# Stepwise mutation of a minibinder against a Brevibacillus SET domain protein

The target is a SET domain-containing protein from Brevibacillus, possibly a single domain of it. Its site combines a largely hydrophobic helical patch with neighboring strands and loops that offer aromatic rings and exposed backbone.

Target sequence: MLRIEYIEGKGRGVIAAKNIKQGTIIERSPVIVIPQNEIPYIFNTVLINYSFSWGSNETAIALGCGSLYNHSYHPNATYYTRIDDMCIVFQALENIQAGQEITIDYGWHPNAFVWE

Starting binder, 68 residues: SEEGLENFFAQFPKAMRILYDYYENQLRQAGGDKEERKAILEEFEEIKEGMVERYAKRFMREFLGIDN

Co-folded model of the target and the binder:
């Protein structure tokens, strides 16, 4: 059970509505896939803030709570794509208490990619 | 707050990952074509600059109370 709440300074976030045991699948979020040729249309829109890399050359918006999980460098959850199932899976890395925010590591650091 | 700043500053690299992955694919498809590569990099820089500006304006508004 999940609920969406406003968290001061972070916008909306996803809160555990009950205790969640380590290793539990928190959510299987269906995705809307944005084909490679359509990706440039989202760079200057709000959608870029909710996007996940998808496959080798696409991006995706996760439904349910999937695009609403906030970041932490000390997350209590992880995520991975299931291309064949058209979903992103969120899984508890540790026990999560009811009332705690569920967070993931977005997996990108400033200046991690340099070319030109 | 510290958590709010951490979350905000993670959003920009997340968006940049999508941007970089897209243009990296475009460069790979162009191969050694110097004209095509130049056009791709110019487009990348324009989009990147716009994204940086929007994130900076949002930071000023949300954390410093400055409306631009």
């Amino acid at each position: 059970m999940l609920r969406i709440e406003y968290i001061e300074g972070k916008g909306r976030g996803v809160i555990a509505a009950k205790n969640i045991k380590q290793g539990t699948i928190i959510e299987r979020s269906p995705v809307i896939v944005i084909p490679q040729n359509e990706i440039p249309y989202i760079f200057n829109t709000v959608l870029i803030n909710y996007s996940f890399s998808w496959g080798s050359n696409e991006t995706a918006i996760a439904l349910g709570c999937g695009s609403l999980y906030n970041h932490s460098y000390h997350p209590n959850a992880t995520y991975y794509t299931r291309i064949d199932d058209m979903c992103i899976v969120f899984q508890a890395l540790e026990n999560i208490q009811a009332g705690q925010e569920i967070t993931i590591d977005y997996g990108w650091h400033p200046n991690a990619f340099v070319w030109e | 707050s510290e958590e709010g700043l951490e979350n905000f500053f993670a959003q920009f690299p997340k968006a940049m990952r999508i941007l970089y992955d897209y243009y990296e694919n475009q460069l790979r498809q162009a191969g050694g074509d110097k004209e095509e590569r130049k056009a791709i990099l110019e487009e990348f820089e324009e989009i990147k600059e716009g994204m940086v500006e929007r994130y900076a304006k949002r930071f000023m508004r949300e954390f410093l109370g400055i409306d631009n």

The binder's first helix supplies most of the interface, spanning target H71, Y106, I48 and F43, while its second reaches target F43, N44, N49 and W115. Each step mutates the template, meaning the best binder so far. All structures and binding effects here are computed, and confirming them would take experiments.

## Step 1: E to D at position 3, Y to R at position 22

Binder E3 grazes target K10, while Y22 rests against target Q36, I39, P40 and F43. Under these mutations, predicted binding is far worse. No reliable pose emerges. A charge on this mostly nonpolar patch is a plausible cause, though the two effects are not separated.

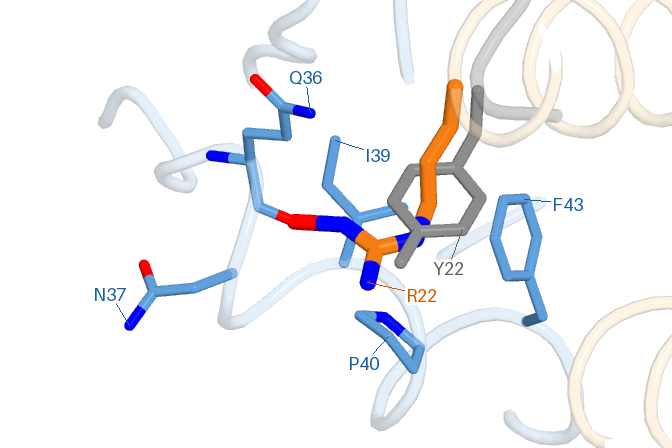
Y to R at position 22, with the old side chain gray, the new one orange, and target Q36, I39, P40 and F43 blue. These views use one predicted model apiece and draw its polar contacts as dashes; a bond that most other predictions lack is treated as absent in the text.

## Step 2: A to I at position 15, D to N at position 21

Binder A15 just reaches target I48, and D21 hydrogen-bonds to target S53. Following both mutations, the binder is expected to bind about as tightly as the template, which is kept. I15 packs against target I48 and N49, but N21 lacks the S53 bond and binder Y55 loses its bond to N49. Gains and losses may cancel.

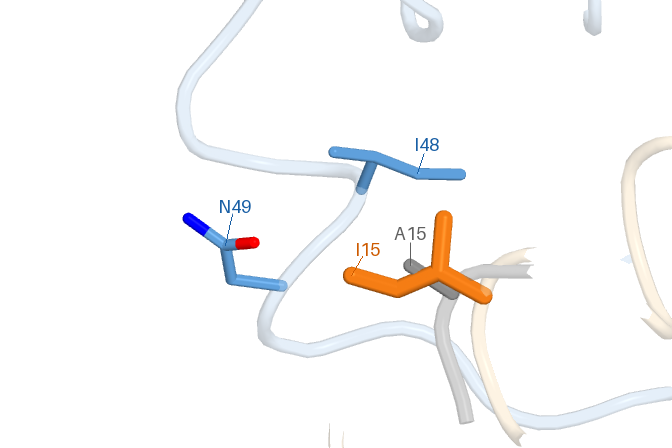
A to I at position 15, beside target I48 and N49.

## Step 3: G to E at position 4, R to M at position 54

Binder G4 skims target G9 and K10. Binder R54 hydrogen-bonds to the target F43 backbone and leans on N44. The predicted change in binding is a decrease. The binder's placement is uncertain, but methionine cannot donate arginine's side-chain hydrogen bonds, which may contribute.

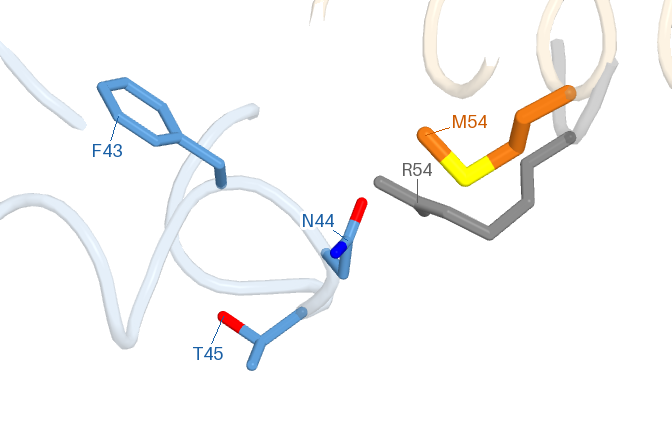
R to M at position 54, near target F43, N44 and T45.

## Step 4: I to V at position 18, L to E at position 19

Binder I18 contacts target I48 and S53, and L19 meets target F43. The pair is a heavy loser for predicted binding. With no dependable model of the complex, one can only infer that reduced hydrophobic bulk, a carboxylate beside F43, or both are unfavorable.

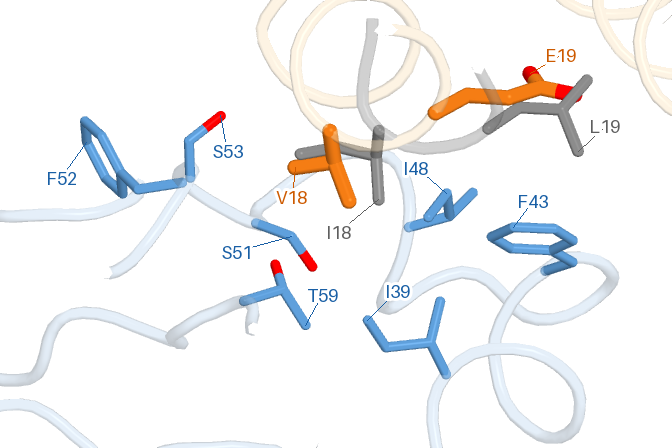
I to V at position 18 and L to E at position 19, with target F43, I48 and S53.

## Step 5: S to T at position 1, E to K at position 6

Binder S1 brushes target E8, while E6 lies against target Y73 and hydrogen-bonds to its backbone. With threonine and lysine introduced, predicted affinity falls. The bound arrangement is unresolved. Reversing the charge at position 6 removes a hydrogen-bond acceptor and seems the likelier cause.

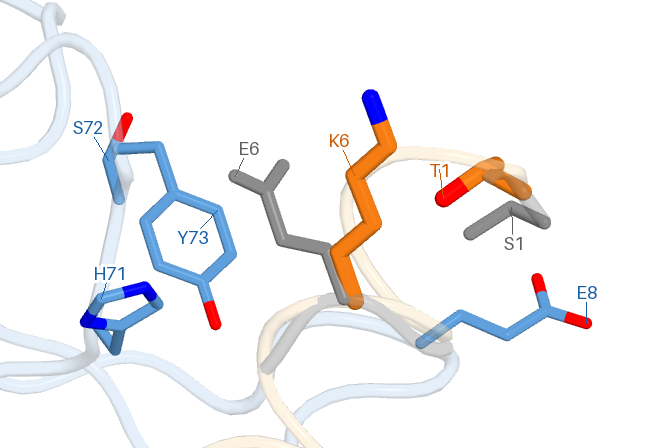
E to K at position 6 and S to T at position 1, with target E8, H71 and Y73.

## Step 6: R to K at position 17

Binder R17 lies against target W108. Under this mutation, predicted binding is better, and the variant becomes the template. K17 keeps the W108 contact. Elsewhere, binder E6 trades target Y73 for K10, and binder N7 gains target G9 while losing its hydrogen bond to N70. These shifts do not clearly explain the gain.

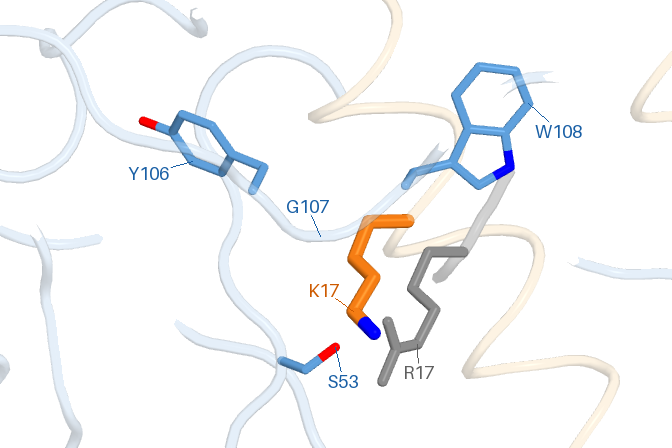
R to K at position 17, near target Y106 and W108.

## Step 7: K to V at position 14, Y to M at position 22

Binder K14 hydrogen-bonds to the backbone of target N49, S67 and Y69 and lies along Y106. Binder Y22 covers target I39, P40 and F43. Following these mutations, the binder is expected to bind far less tightly. It cannot be placed with confidence. Losing the lysine's amino group or the tyrosine's ring could each be responsible.

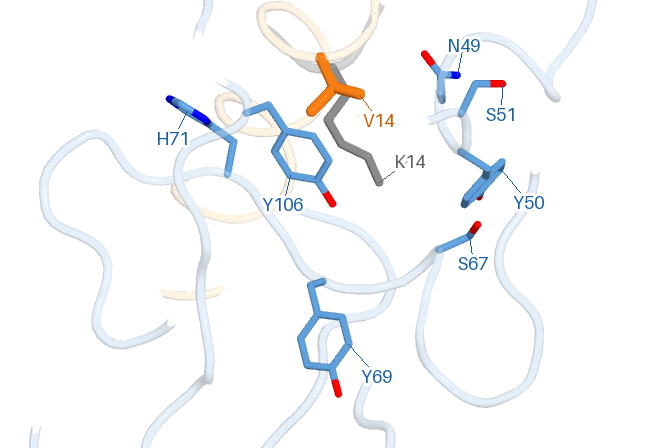
K to V at position 14, overlaid on the template's pose, with target N49, S67, Y69 and Y106.

## Step 8: A to L at position 10, E to V at position 24

Binder A10 sits against target K10 and N70 and shares a backbone hydrogen bond with H71. Binder E24 grazes target W115. The computed effect is a decrease in binding. L10 only skims target H71, V24 has no stable partner, and binder K14 exchanges some hydrogen bonds for packing. Leucine may be too large for so close an approach.

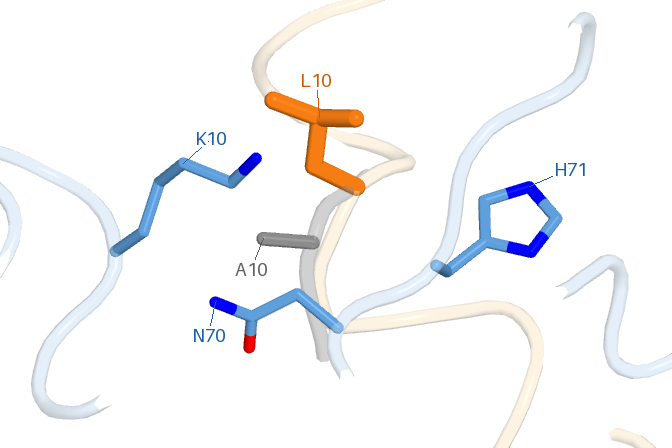
A to L at position 10, beside target K10, N70 and H71.

## Step 9: K to W at position 17, Q to E at position 26

Binder K17 contacts target W108, and Q26 just reaches target Q36. This combination loses by a wide margin in predicted binding. No trustworthy pose is available, so crowding by the indole and a poorly tolerated new charge both remain conjectures.

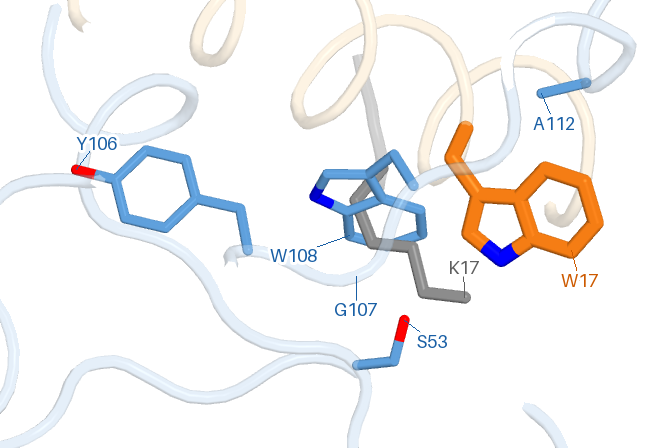
K to W at position 17, near target Y106, G107 and W108.

## Step 10: P to K at position 13, I to L at position 18

Binder P13 contacts target H71 and W108, while I18 meets target I48, S51, F52 and S53. With both mutations introduced, predicted affinity rises, and they are carried forward. The pose shifts: K13 reaches target W115, L18 retains target I48, S51 and S53, and binder E6 returns to target Y73. Removing a proline and a beta-branched residue may each favor a more regular helix.

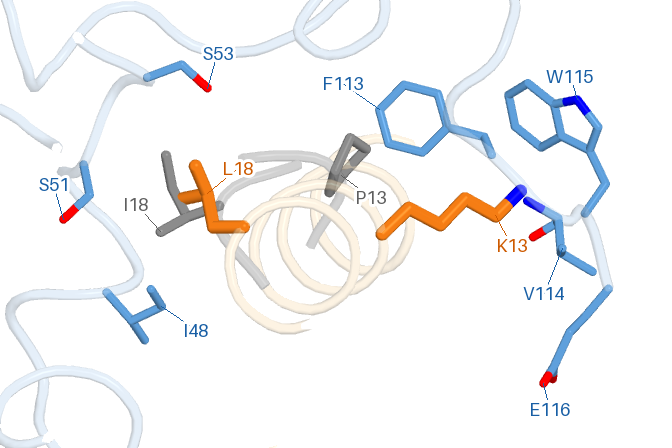
I to L at position 18 and P to K at position 13, with target I48, S51, S53 and W115.

## Step 11: Y to H at position 55

Binder Y55 hydrogen-bonds to target N49. Under the mutation, predicted binding is essentially unaffected, and the template stands. H55 also bonds to N49, suggesting that either polar ring can serve here.

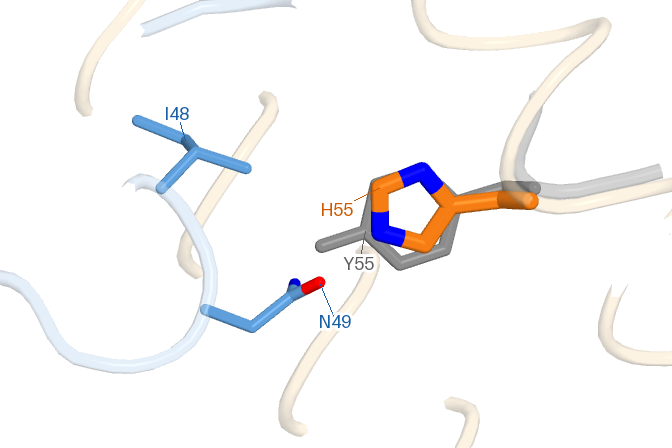
Y to H at position 55, beside target I48 and N49.

## Step 12: K to Q at position 13

Binder K13 leans on target W115. Following the mutation, the binder is expected to bind about as tightly as the template, so lysine stays. Q13 instead meets target W108 and F113. A positive charge appears unnecessary at this position.

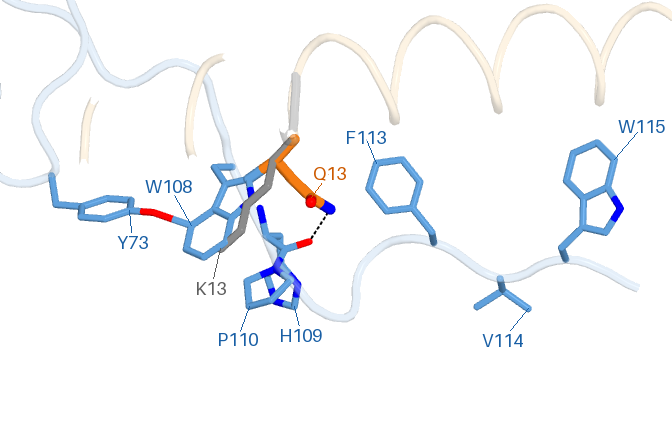
K to Q at position 13, with target W108, F113 and W115.

## Step 13: K to R at position 17, Q to I at position 26

Binder K17 now only brushes target S53, H109 and F113, as Q26 does target Q36. The predicted change in binding is an increase, and both mutations enter the template. R17 hydrogen-bonds to the target Y106 backbone, I26 packs against target Q36, and binder Q29 gains a hydrogen bond to Q36. Lysine is preferred in step 6, so arginine may suit the shifted pose better, or I26 may supply the gain.

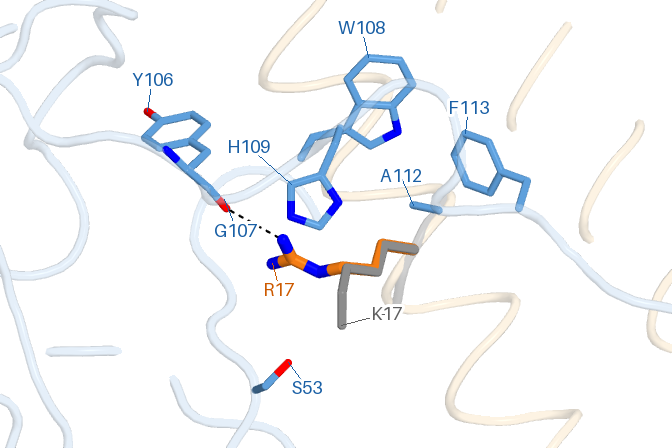
K to R at position 17, near target S53, Y106, H109 and F113.

## Step 14: E to Q at position 43, F to K at position 44

Binder E43 grazes target P40, and binder F44 rests on target W115. The pair is a winner for predicted binding and is retained. Neither new residue contacts the target consistently, but binder M16 now meets W115. The benefit may be indirect, arising from this repacking or from altered charge.

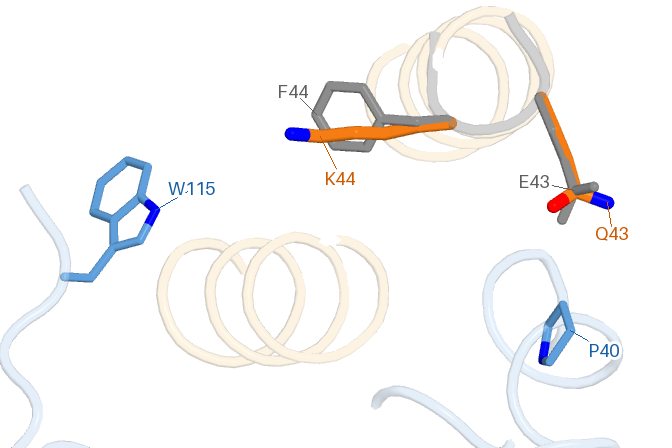
F to K at position 44 and E to Q at position 43, with target P40 and W115.

## Step 15: R to L at position 54

Binder R54 lies along target N44 and T45. With leucine introduced, predicted affinity falls sharply. L54 keeps only N44. Binder I47 loses its backbone hydrogen bond to N44 and binder M16 leaves target W115, although binder R58 gains a bond to target N49. A long, charged side chain probably suits this polar spot better than a hydrophobic one, consistent with step 3.

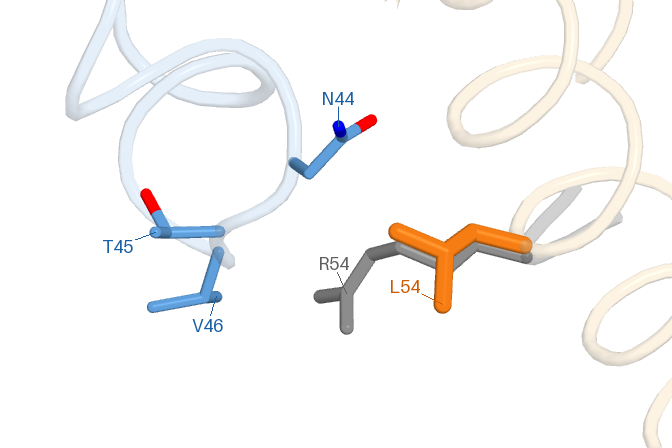
R to L at position 54, beside target N44, T45 and V46.

## Step 16: I to M at position 47, F to T at position 63

Binder I47 contacts target F43 and bonds through its backbone to N44, while binder F63 skims target G9. Under these mutations, predicted binding is worse. M47 keeps F43 but lacks the N44 bond, and T63 makes no lasting contact. The missing bond may matter, as may losing the phenylalanine from the binder's own fold.

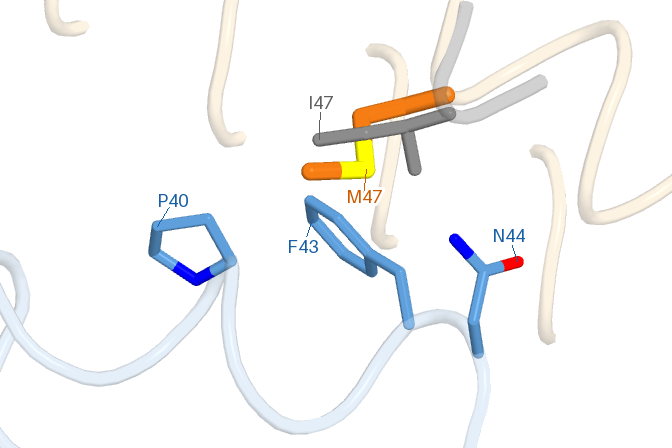
I to M at position 47, near target P40, F43 and N44.

## Step 17: E to W at position 3, M to Y at position 16

Binder E3 brushes target K10, and M16 rests on target W115. Following both mutations, the binder is expected to bind much less tightly. W3 remains peripheral, Y16 trades W115 packing for a hydrogen bond to the target E116 backbone, and binder I47 loses its bond to target N44. Flexible methionine may fit against W115 better than a rigid ring does.

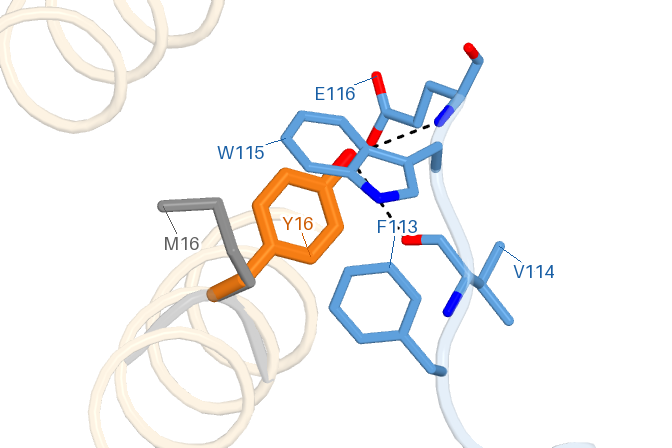
M to Y at position 16, with target W115 and E116.

## Step 18: Y to L at position 22, Q to M at position 29

Binder Y22 covers target Q36, I39, P40 and F43, and binder Q29 hydrogen-bonds to Q36. The computed effect is a large decrease in binding. L22 touches the same residues, but M29 loses the bond, and the bonds from binder K14 to target N49 and binder I47 to target N44 also disappear. Leucine may fill the patch less well than tyrosine, though M29 could share the cost.

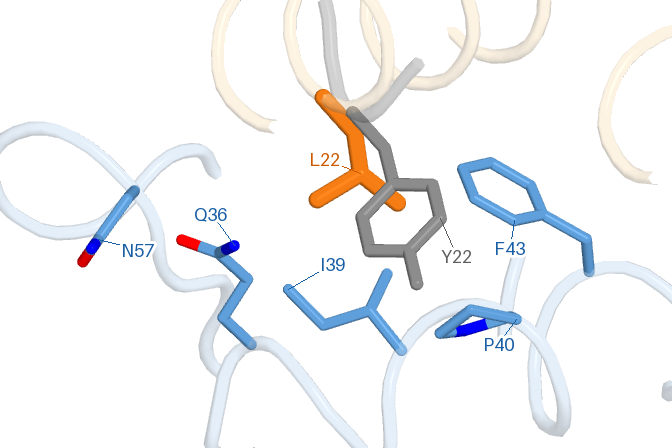
Y to L at position 22, against target Q36, I39, P40 and F43.

## The resulting design

The best design is the template from step 14, predicted to bind far better than the starting binder through a confidently modelled interface. It carries P to K at position 13, I to L at position 18, Q to I at position 26, E to Q at position 43 and F to K at position 44, with arginine restored at position 17.

Final sequence: SEEGLENFFAQFKKAMRLLYDYYENILRQAGGDKEERKAILEQKEEIKEGMVERYAKRFMREFLGIDN

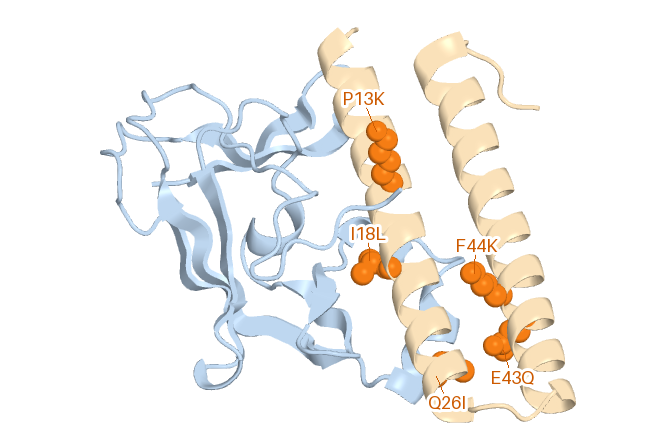
The final complex, with the target pale blue, the binder pale orange, and side chains that differ from the start as orange spheres.

## What the target asks of a binder

The predictions favor a hydrophobic center. Binder L19, Y22, I47 and M51 surround target F43, while binder L18 meets target I48 and binder M16 meets target W115. Tyrosine appears preferable at position 22, where every replacement fares far worse, although always alongside another mutation.

Around this center, the models favor polar side chains that hydrogen-bond to the target's backbone, namely binder E6, N7, K14 and R17, with a small residue at position 10. Binder I26 and Q29 together engage target Q36. Arginine at position 54, beside target N44 and T45, has direct support from a single mutation. Position 13 accepts lysine or glutamine, position 55 accepts tyrosine or histidine, and the choice of lysine or arginine at position 17 may depend on the pose.

The predictions argue against hydrophobic replacements at position 54. More tentatively, because the evidence comes from paired mutations, they disfavor charges at positions 19 and 22, bulkier residues at positions 10, 16 and 17, methionine at position 47, and loss of the hydrogen-bonding groups at positions 6, 14 and 29.